# Mutating a minibinder against a Spirosoma DUF4347 protein

The target is a DUF4347 domain-containing protein from Spirosoma, possibly just one domain of it.

Target sequence: MPQYVHVFDMTDSNLGSDRRQRVRNSGNANGIVPVIIEMYGMCNGIGQMVSDIQQRVASGQMRLLAIWGHGWSGGQLIAAGGDAQMGVNEGGAMWAHNLEQYRPSLQQLRPLFTANGRVELRGCQVASGEAGENFMIALARIVNKPVYAATDIQGGQAGLSWNPDQLWNGPLVVANPDGSLACSLYTSLAN

Starting binder sequence: ENEAGFFPASKTKEIKKEVKELAEDLIEEYGFDLDDEDDVVEFAKKLEKKIQDLFKSAGYKYGPSILEEEDDPAAIRQIANNMKQFIQILRKNN

The two are predicted to dock like this:
Amino acid sequence: MPQYVHVFDMTDSNLGSDRRQRVRNSGNANGIVPVIIEMYGMCNGIGQMVSDIQQRVASGQMRLLAIWGHGWSGGQLIAAGGDAQMGVNEGGAMWAHNLEQYRPSLQQLRPLFTANGRVELRGCQVASGEAGENFMIALARIVNKPVYAATDIQGGQAGLSWNPDQLWNGPLVVANPDGSLACSLYTSLAN
Amino acid sequence: ENEAGFFPASKTKEIKKEVKELAEDLIEEYGFDLDDEDDVVEFAKKLEKKIQDLFKSAGYKYGPSILEEEDDPAAIRQIANNMKQFIQILRKNN
Repeated sequence: MPQYVHVFDMTDSNLGSDRRQRVRNSGNANGIVPVIIEMYGMCNGIGQMVSDIQQRVASGQMRLLAIWGHGWSGGQLIAAGGDAQMGVNEGGAMWAHNLEQYRPSLQQLRPLFTANGRVELRGCQVASGEAGENFMIALARIVNKPVYAATDIQGGQAGLSWNPDQLWNGPLVVANPDGSLACSLYTSLAN
Repeated sequence: ENEAGFFPASKTKEIKKEVKELAEDLIEEYGFDLDDEDDVVEFAKKLEKKIQDLFKSAGYKYGPSILEEEDDPAAIRQIANNMKQFIQILRKNN
């Protein structure tokens, strides 16, 4: 059975129980039980995320890896331990400058994906600009799967509460392992 | 900066407006009942095709079709329902 994995940076106050619950509710309403992984502030966050996924996901069964956290051009928080600027622990976020350091850990995700597996980085502005595009390509090469992220601020920051009806807030960039870029308009809150 | 990249963030509002119009045209042309599960799936597939054409006409490549690459009926239904909810929000917000 395909598995749909959602990783939440629990240190982001905007991601609270509402967003996780809506992922569960959308999955249950459509006959999908999502795999929910909650990350707390830690300096080894990338490594712990990979380990937690490996414990929950059967080889070859991960259709989706979605990471929910604060984002910026060329970066995605995973386990930041506070506000984005103050809580960015080494290894608590993926950045253009640290991906190579964590390549051995991130590459362990490769055998978990289905043939049509994908990664979604649900942070704000992750794919914006040249820095965002380079980060996306680098990550896609490491995990050997397409990586999707938005160029604009994502829905929850447009209001005081997270609203699942704001499925995306801008065009999505798809970065492929071959270094190519494309557009997309789809995003999934839950699978 | 945001507008120097492949997909500038400044285009978001324009694209949302065009997507809303494409969706409304589809509903009018085909008479989709978005409370019918089968209609929602067909609507979502046709809308993705229209969105692909929209990006191509603007000179962008469109990535893999998520709906066409998905082979799990439950996941297709979930994605289609997410698109329906997005369109309903766009229509209500005028």

All structures and effects described here come from computation, and none has been measured by experiment.

## E48L/D72N

If we make E48L/D72N in the binder, do we lose affinity? Yes, predicted affinity falls sharply, so the starting design remains our reference, the best so far. E48, in binder helix 2, has no lasting target contact, and loop residue D72 only grazes the target's P2 and Y4. Each mutation removes a negative charge, and the candidate can no longer be placed reliably. Such sparse contacts do not explain the loss.

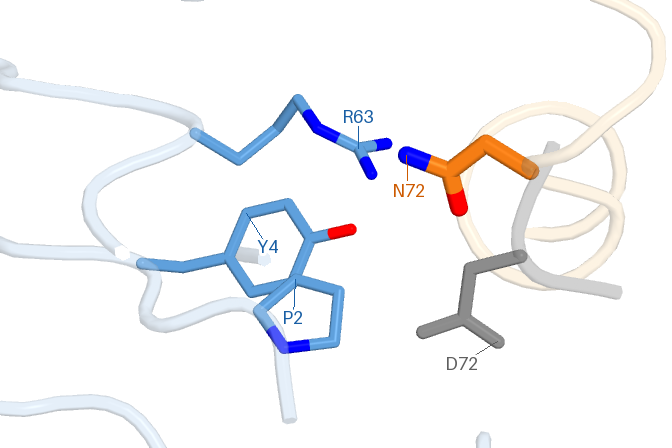
D72N near target P2, Y4 and R63, with the candidate laid onto the reference pose; old side chains are gray, new ones orange and target residues blue. Here and below, any dashes link polar atoms that lie close in one sampled model; the discussion ignores those that don't recur across predictions.

## F7V/I51M/A74H/R77Y

Is F7V/I51M/A74H/R77Y harmful or helpful? Very harmful, the prediction suggests. In the binder's opening loop, V7 still meets target P171 and C183 but loses a backbone hydrogen bond to T151. M51 keeps its contact with target L185, and H74 reaches target N30 as well as I32. Y77 gives up arginine's hydrogen bond to the N30 backbone, and binder N81 also loses its bond to N30, so weaker anchoring of helix 3 may contribute.

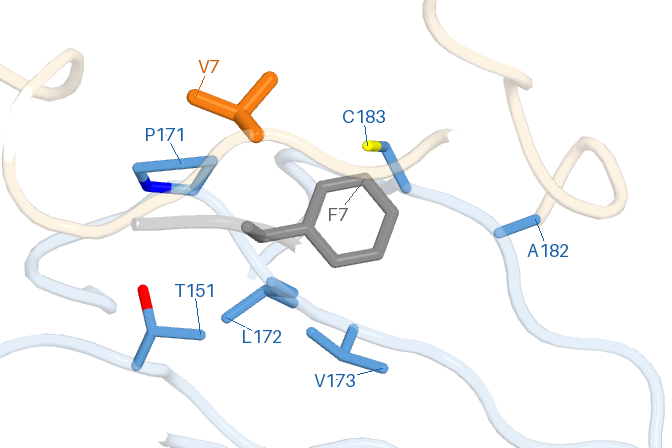
F7V among target T151, P171, V173 and C183.

## F6R/F7L/A74E/Q78F

Could you say whether F6R/F7L/A74E/Q78F favors binding? No, it is predicted to be unfavorable. Binder R6 forms a salt bridge with target E133 but abandons L181 and A182, while L7 loses target C183. In helix 3, E74 leaves target I32, and F78 reaches it at the cost of glutamine's hydrogen bonds to target S26 and N191. The new salt bridge apparently cannot offset the combined losses.

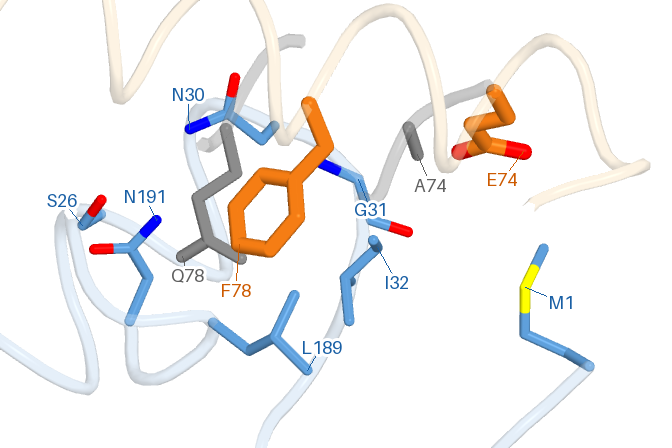
Q78F and A74E near target S26, N30, I32 and N191.

## E48K/I66F/I79E/F86H

Does E48K/I66F/I79E/F86H reduce affinity for the target? Yes, predicted affinity drops steeply, and no dependable binding arrangement emerges. In the reference, binder E48 and I79 make no stable contact, loop residue I66 brushes target R118, Y148 and S184, and F86 rests against target L167. Making positions 79 and 86 polar could unsettle helix 3, but the charge reversal at 48 or the bulk at 66 could also be responsible.

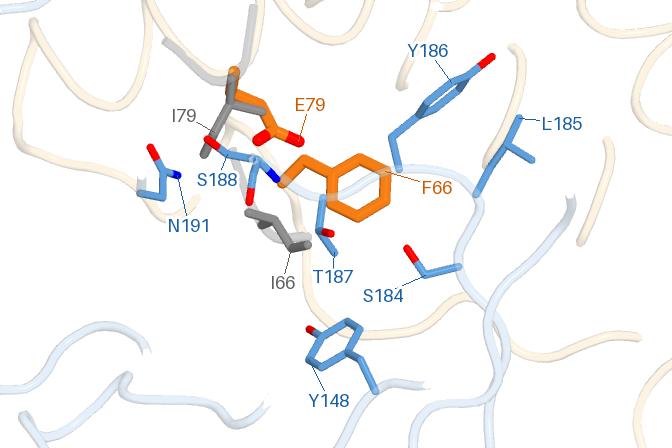
I66F and I79E near target Y148, S184, Y186 and N191.

## G5A/V19P

If we make G5A/V19P, do we lose affinity? Yes, affinity is expected to fall. Binder position 5 stays out of contact, while position 19 moves from target L185 to Y186. The binder shifts, separating its F7 from target C183 and its A9 and T12 from target D152. Proline cannot donate a backbone hydrogen bond, so it may distort helix 1.

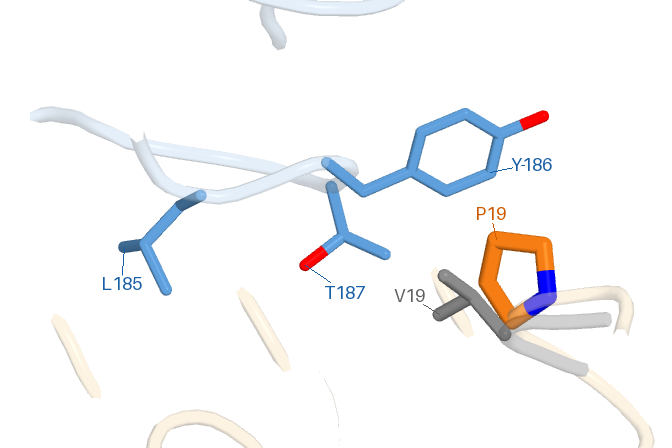
V19P beside target L185, Y186 and T187.

## D72E/A75P

Is D72E/A75P harmful or helpful? Strongly harmful, by prediction. Binder A75 lies against target Y4 in the reference, with D72 lightly touching P2 and Y4, whereas the candidate finds no convincing placement. Proline may disturb the start of helix 3, though the longer acid at 72 cannot be ruled out.

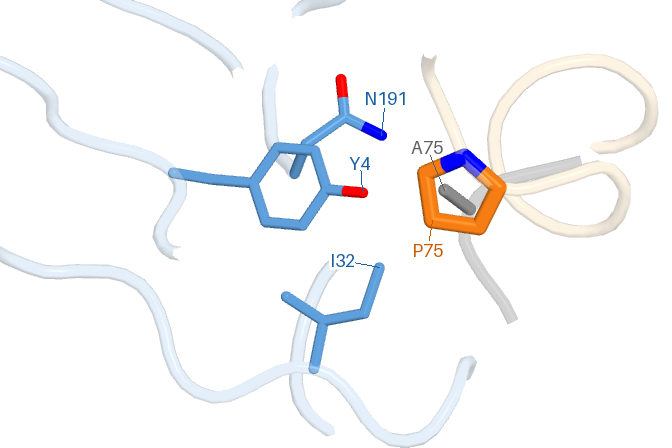
A75P near target Y4, I32 and N191, with the candidate laid onto the reference pose.

## E1L/F7Y

Would you call E1L/F7Y a favorable change? No, the predicted effect is unfavorable. The binder's first residue is out of contact either way. Y7 keeps target P171 and C183 and adds G170, but the backbone hydrogen bond to T151 disappears. Binder T12 and Q78 also lose hydrogen bonds. The added hydroxyl finds no partner and may be a poor fit for this largely nonpolar patch.

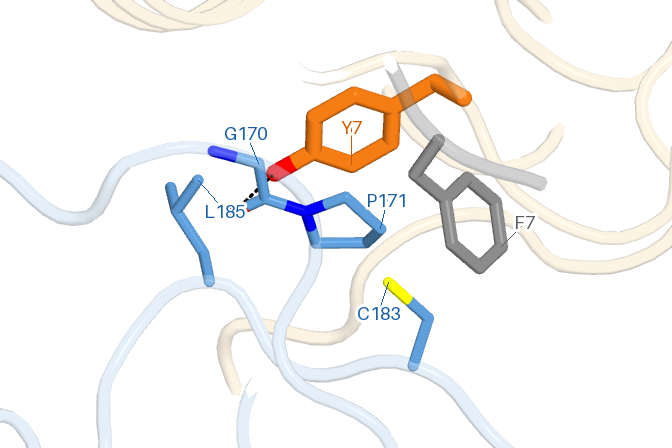
F7Y near target G170, P171, C183 and L185, with the old binder laid onto the new pose.

## F6L/K16Y

Does F6L/K16Y reduce affinity? No, predicted affinity increases, and this candidate becomes the reference. Binder L6 leaves the charged target E133 and lies along the strand residues L181, A182 and C183. In helix 1, Y16 exchanges lysine's hydrogen bond to target N169 for one to the G170 backbone, while its ring covers L185.

Tyrosine plausibly suits a site offering both a nonpolar surface and a backbone partner, though the two mutations are not tested separately. Binder T12 loses its bond to target D152 here too, so that bond appears dispensable.

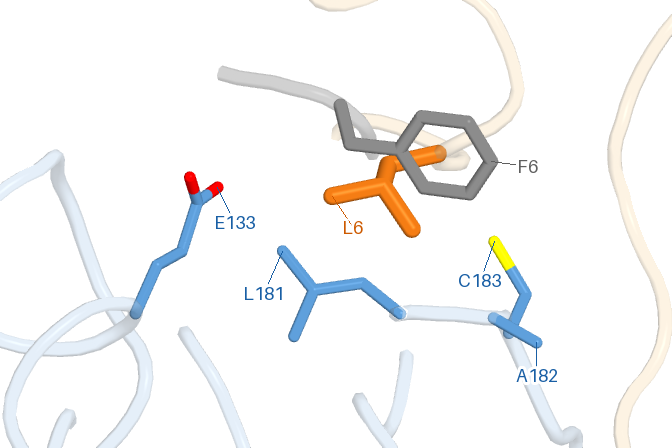
F6L beside target E133, L181, A182 and C183, with the old binder laid onto the new pose.

## I66D/Q78L/M83S/Q85K

If we make I66D/Q78L/M83S/Q85K, do we lose affinity? No, we are predicted to gain it, and all four mutations join F6L/K16Y in the new reference. Binder D66 trades nonpolar contact with target Y148 and Y186 for a salt bridge to R118 and a hydrogen bond to T187. L78 gives up glutamine's hydrogen bonds but reaches the hydrophobic target residues I32 and L189.

The small S83 settles against target Y186, as do binder I51 and F86, while K85 stays peripheral. Better matching of both charge and nonpolar surface is a likely reason, but no single mutation can claim the gain.

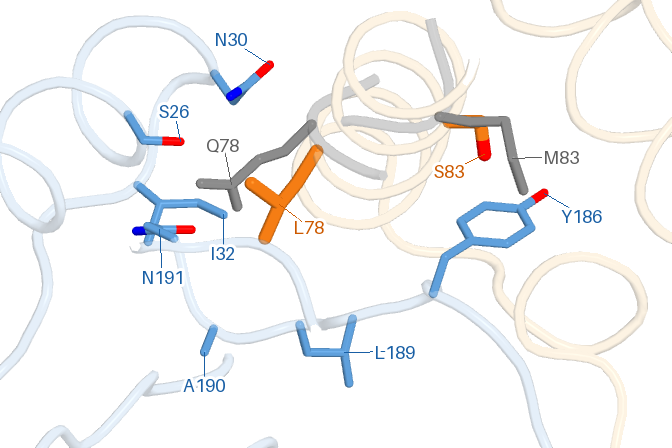
Q78L and M83S among target N30, I32, Y186, L189 and N191.

## I15L/L90W

Is I15L/L90W harmful or helpful? Very harmful, according to the prediction. Binder I15 sits against target L185, which L15 only skims. Late in helix 3, L90 meets target W162, but W90 holds no lasting contact. The binder shifts, and its F7 and F55 lose L185 too. Shape seems to matter as well as hydrophobicity, and tryptophan may simply be too large.

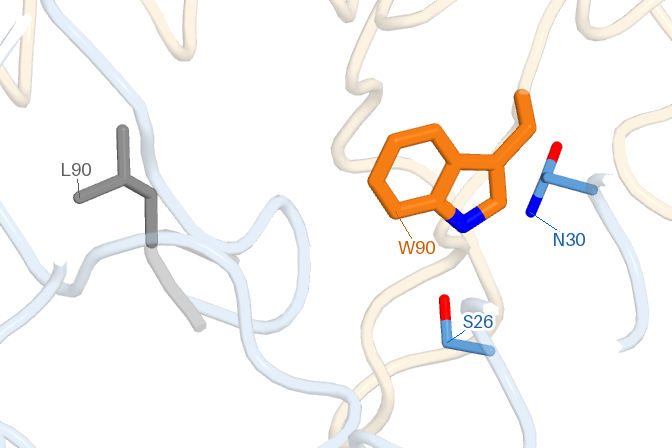
L90W with target S26 and N30, with the old binder laid onto the new pose.

## A75D/K85Q

Could you say whether A75D/K85Q favors binding? No, it is predicted to be highly unfavorable. Binder D75 gains a hydrogen bond to target Y4, where alanine only brushed, and position 85 remains marginal. However, binder E70 loses its salt bridge with target R63, and binder A74 loses target I32. Another acid near the binder's E70 and D72 may disturb this region more than the new bond helps.

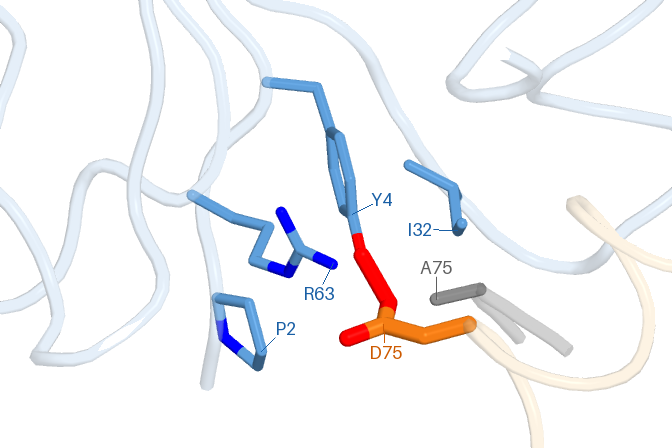
A75D near target P2, Y4, I32 and R63.

## Y16I/F86I

Does Y16I/F86I reduce affinity? Yes, the computed decrease is large, and the candidate has no reliable position on the target. In the reference, binder Y16 touches target W162 and L185 and bonds to the G170 backbone, while binder F86 meets target Y186. Isoleucine probably lacks the reach of these rings, and it cannot supply tyrosine's hydrogen bond.

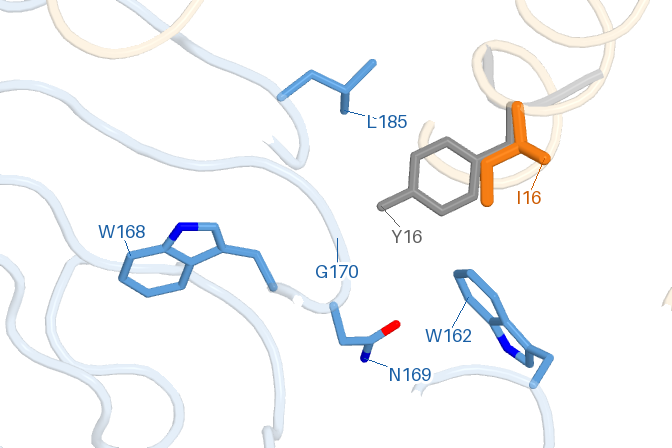
Y16I near target W162, G170 and L185, with the candidate laid onto the reference pose.

## E70S/L78F/S83G/K85Q

If we make E70S/L78F/S83G/K85Q, do we lose affinity? Yes, predicted affinity falls a long way, with no trustworthy complex. Serine cannot keep binder E70's salt bridge to target R63. Phenylalanine may crowd the site L78 fills by target I32 and L189, and glycine removes the side chain facing target Y186 while possibly loosening helix 3. K85 had little contact to lose.

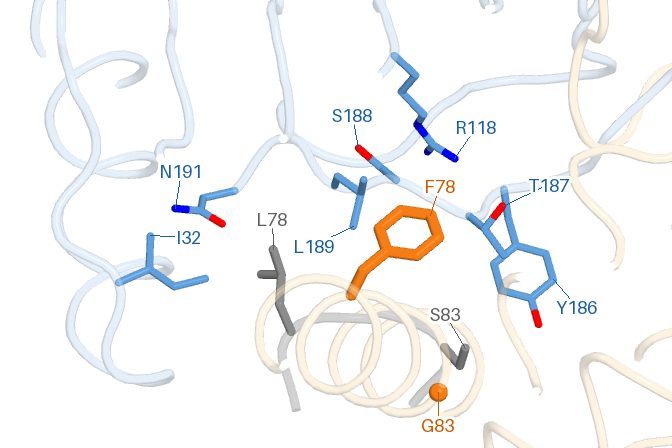
L78F and S83G near target I32, Y186 and L189, with the candidate laid onto the reference pose.

## Y16H/D72L/R77Y/I89S

Is Y16H/D72L/R77Y/I89S harmful or helpful? Severely harmful in the model, where the binder sits differently. Binder H16 retains only a glancing contact with target L185. L72 loses aspartate's hydrogen bond to target Y4, Y77 loses arginine's to target N30, and S89 leaves target W162 and P164. Weakening several separate anchors at once probably explains the move.

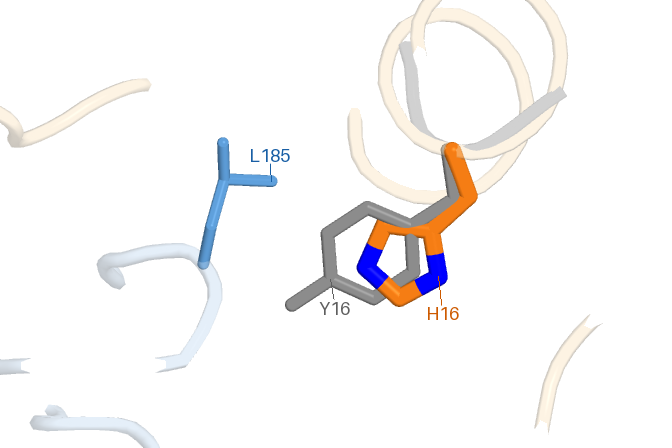
Y16H beside target L185, with the old binder laid onto the new pose.

## L6I/I79V/S83T/F86M

Would you call L6I/I79V/S83T/F86M a favorable change? It is predicted to be about neutral, so the reference stays. Binder I6 keeps target L181 and exchanges A182 and C183 for E133 and V173. The shorter V79 only grazes target L189, while T83 and M86 both maintain contact with target Y186. These mutations largely preserve side-chain character, which may be why the set is tolerated.

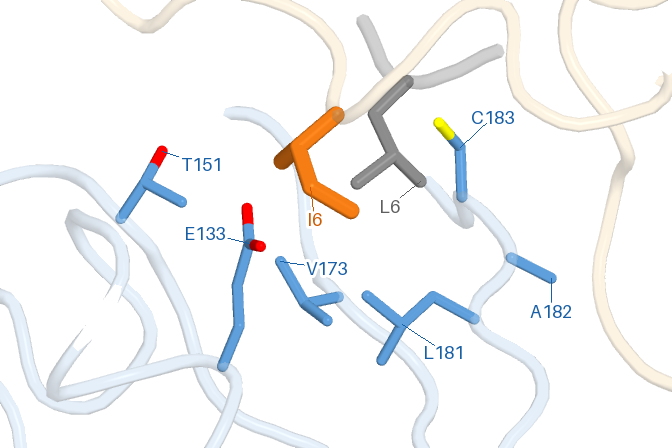
L6I among target E133, V173, L181, A182 and C183.

## Y16K/K61V/L78T/K85A

Does Y16K/K61V/L78T/K85A reduce affinity? Yes, predicted affinity drops greatly, and the binder's placement becomes uncertain. The candidate removes the binder's ring at 16 and puts a short polar residue at 78, where leucine met target I32 and L189. It also alters K61, whose backbone pairs with target C183, and the peripheral K85. Lost nonpolar contact is one plausible cause.

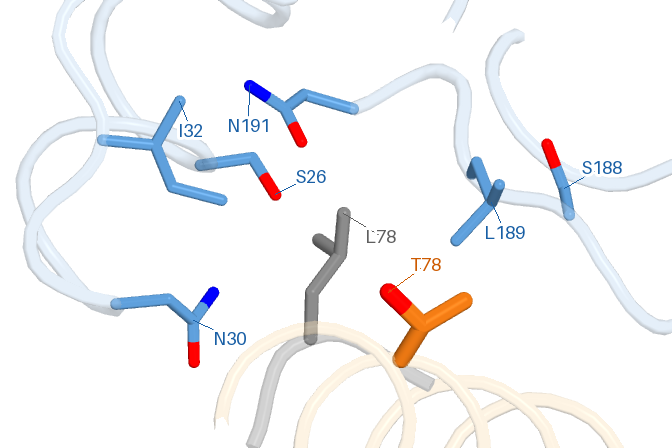
L78T near target N30, I32, L189 and N191, with the candidate laid onto the reference pose.

## P8I/I15Q/Y16N/Y60F

If we make P8I/I15Q/Y16N/Y60F, do we lose affinity? Yes, the predicted loss is large. Binder Q15 and N16 make no lasting contact where their predecessors covered target L185. I8 remains marginal, and although F60 gains contact with target P171 and C183, the binder shifts and its L6 leaves the target strand. The polar replacements in helix 1 seem poorly suited to the hydrophobic surface around L185.

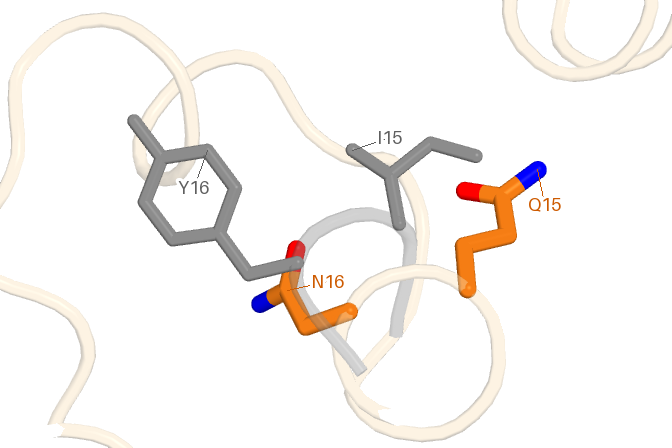
Y16N and I15Q, with the old binder laid onto the new pose and no target residue close enough to be drawn.

## What the predictions favor

The best design carries F6L/K16Y/I66D/Q78L/M83S/Q85K. It is predicted to bind far better than the starting design, and its interface is modelled with confidence.

Final binder sequence: ENEAGLFPASKTKEIYKEVKELAEDLIEEYGFDLDDEDDVVEFAKKLEKKIQDLFKSAGYKYGPSDLEEEDDPAAIRLIANNSKKFIQILRKNN

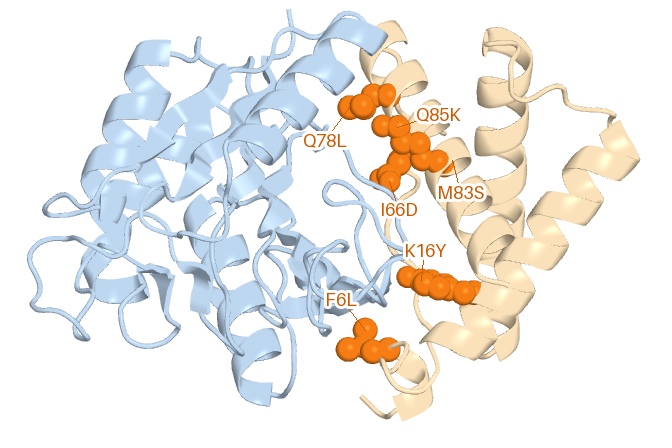
The whole final complex, with the target pale blue, the binder pale orange and side chains that differ from the start as orange spheres.

The predictions favor a binder that pairs its backbone at K61 and G63 with target C183 and covers the surrounding surface with nonpolar side chains. That means leucine or isoleucine at binder position 6 by target L181, with binder F7, I15 and F55 around target L185. Tyrosine at binder 16 adds both a ring against target W162 and L185 and a hydrogen bond to the G170 backbone.

In binder helix 3, they favor leucine at 78 for target I32 and L189, serine or threonine at 83 and phenylalanine or methionine at 86 for target Y186, and aliphatic residues at 89 and 90 for target W162. Polar anchors complete the interface: binder D66 and E70 face target R118 and R63, binder D72 bonds to target Y4, and binder R77 and N81 hold target N30.

The predictions argue against helix prolines at binder 19 and 75, an acid at 75, aromatic rings at 77 and 78, tryptophan at 90, and replacing F7, I15 or Y16 with the residues tried. Every candidate combines mutations, so these preferences are inferences from groups of changes.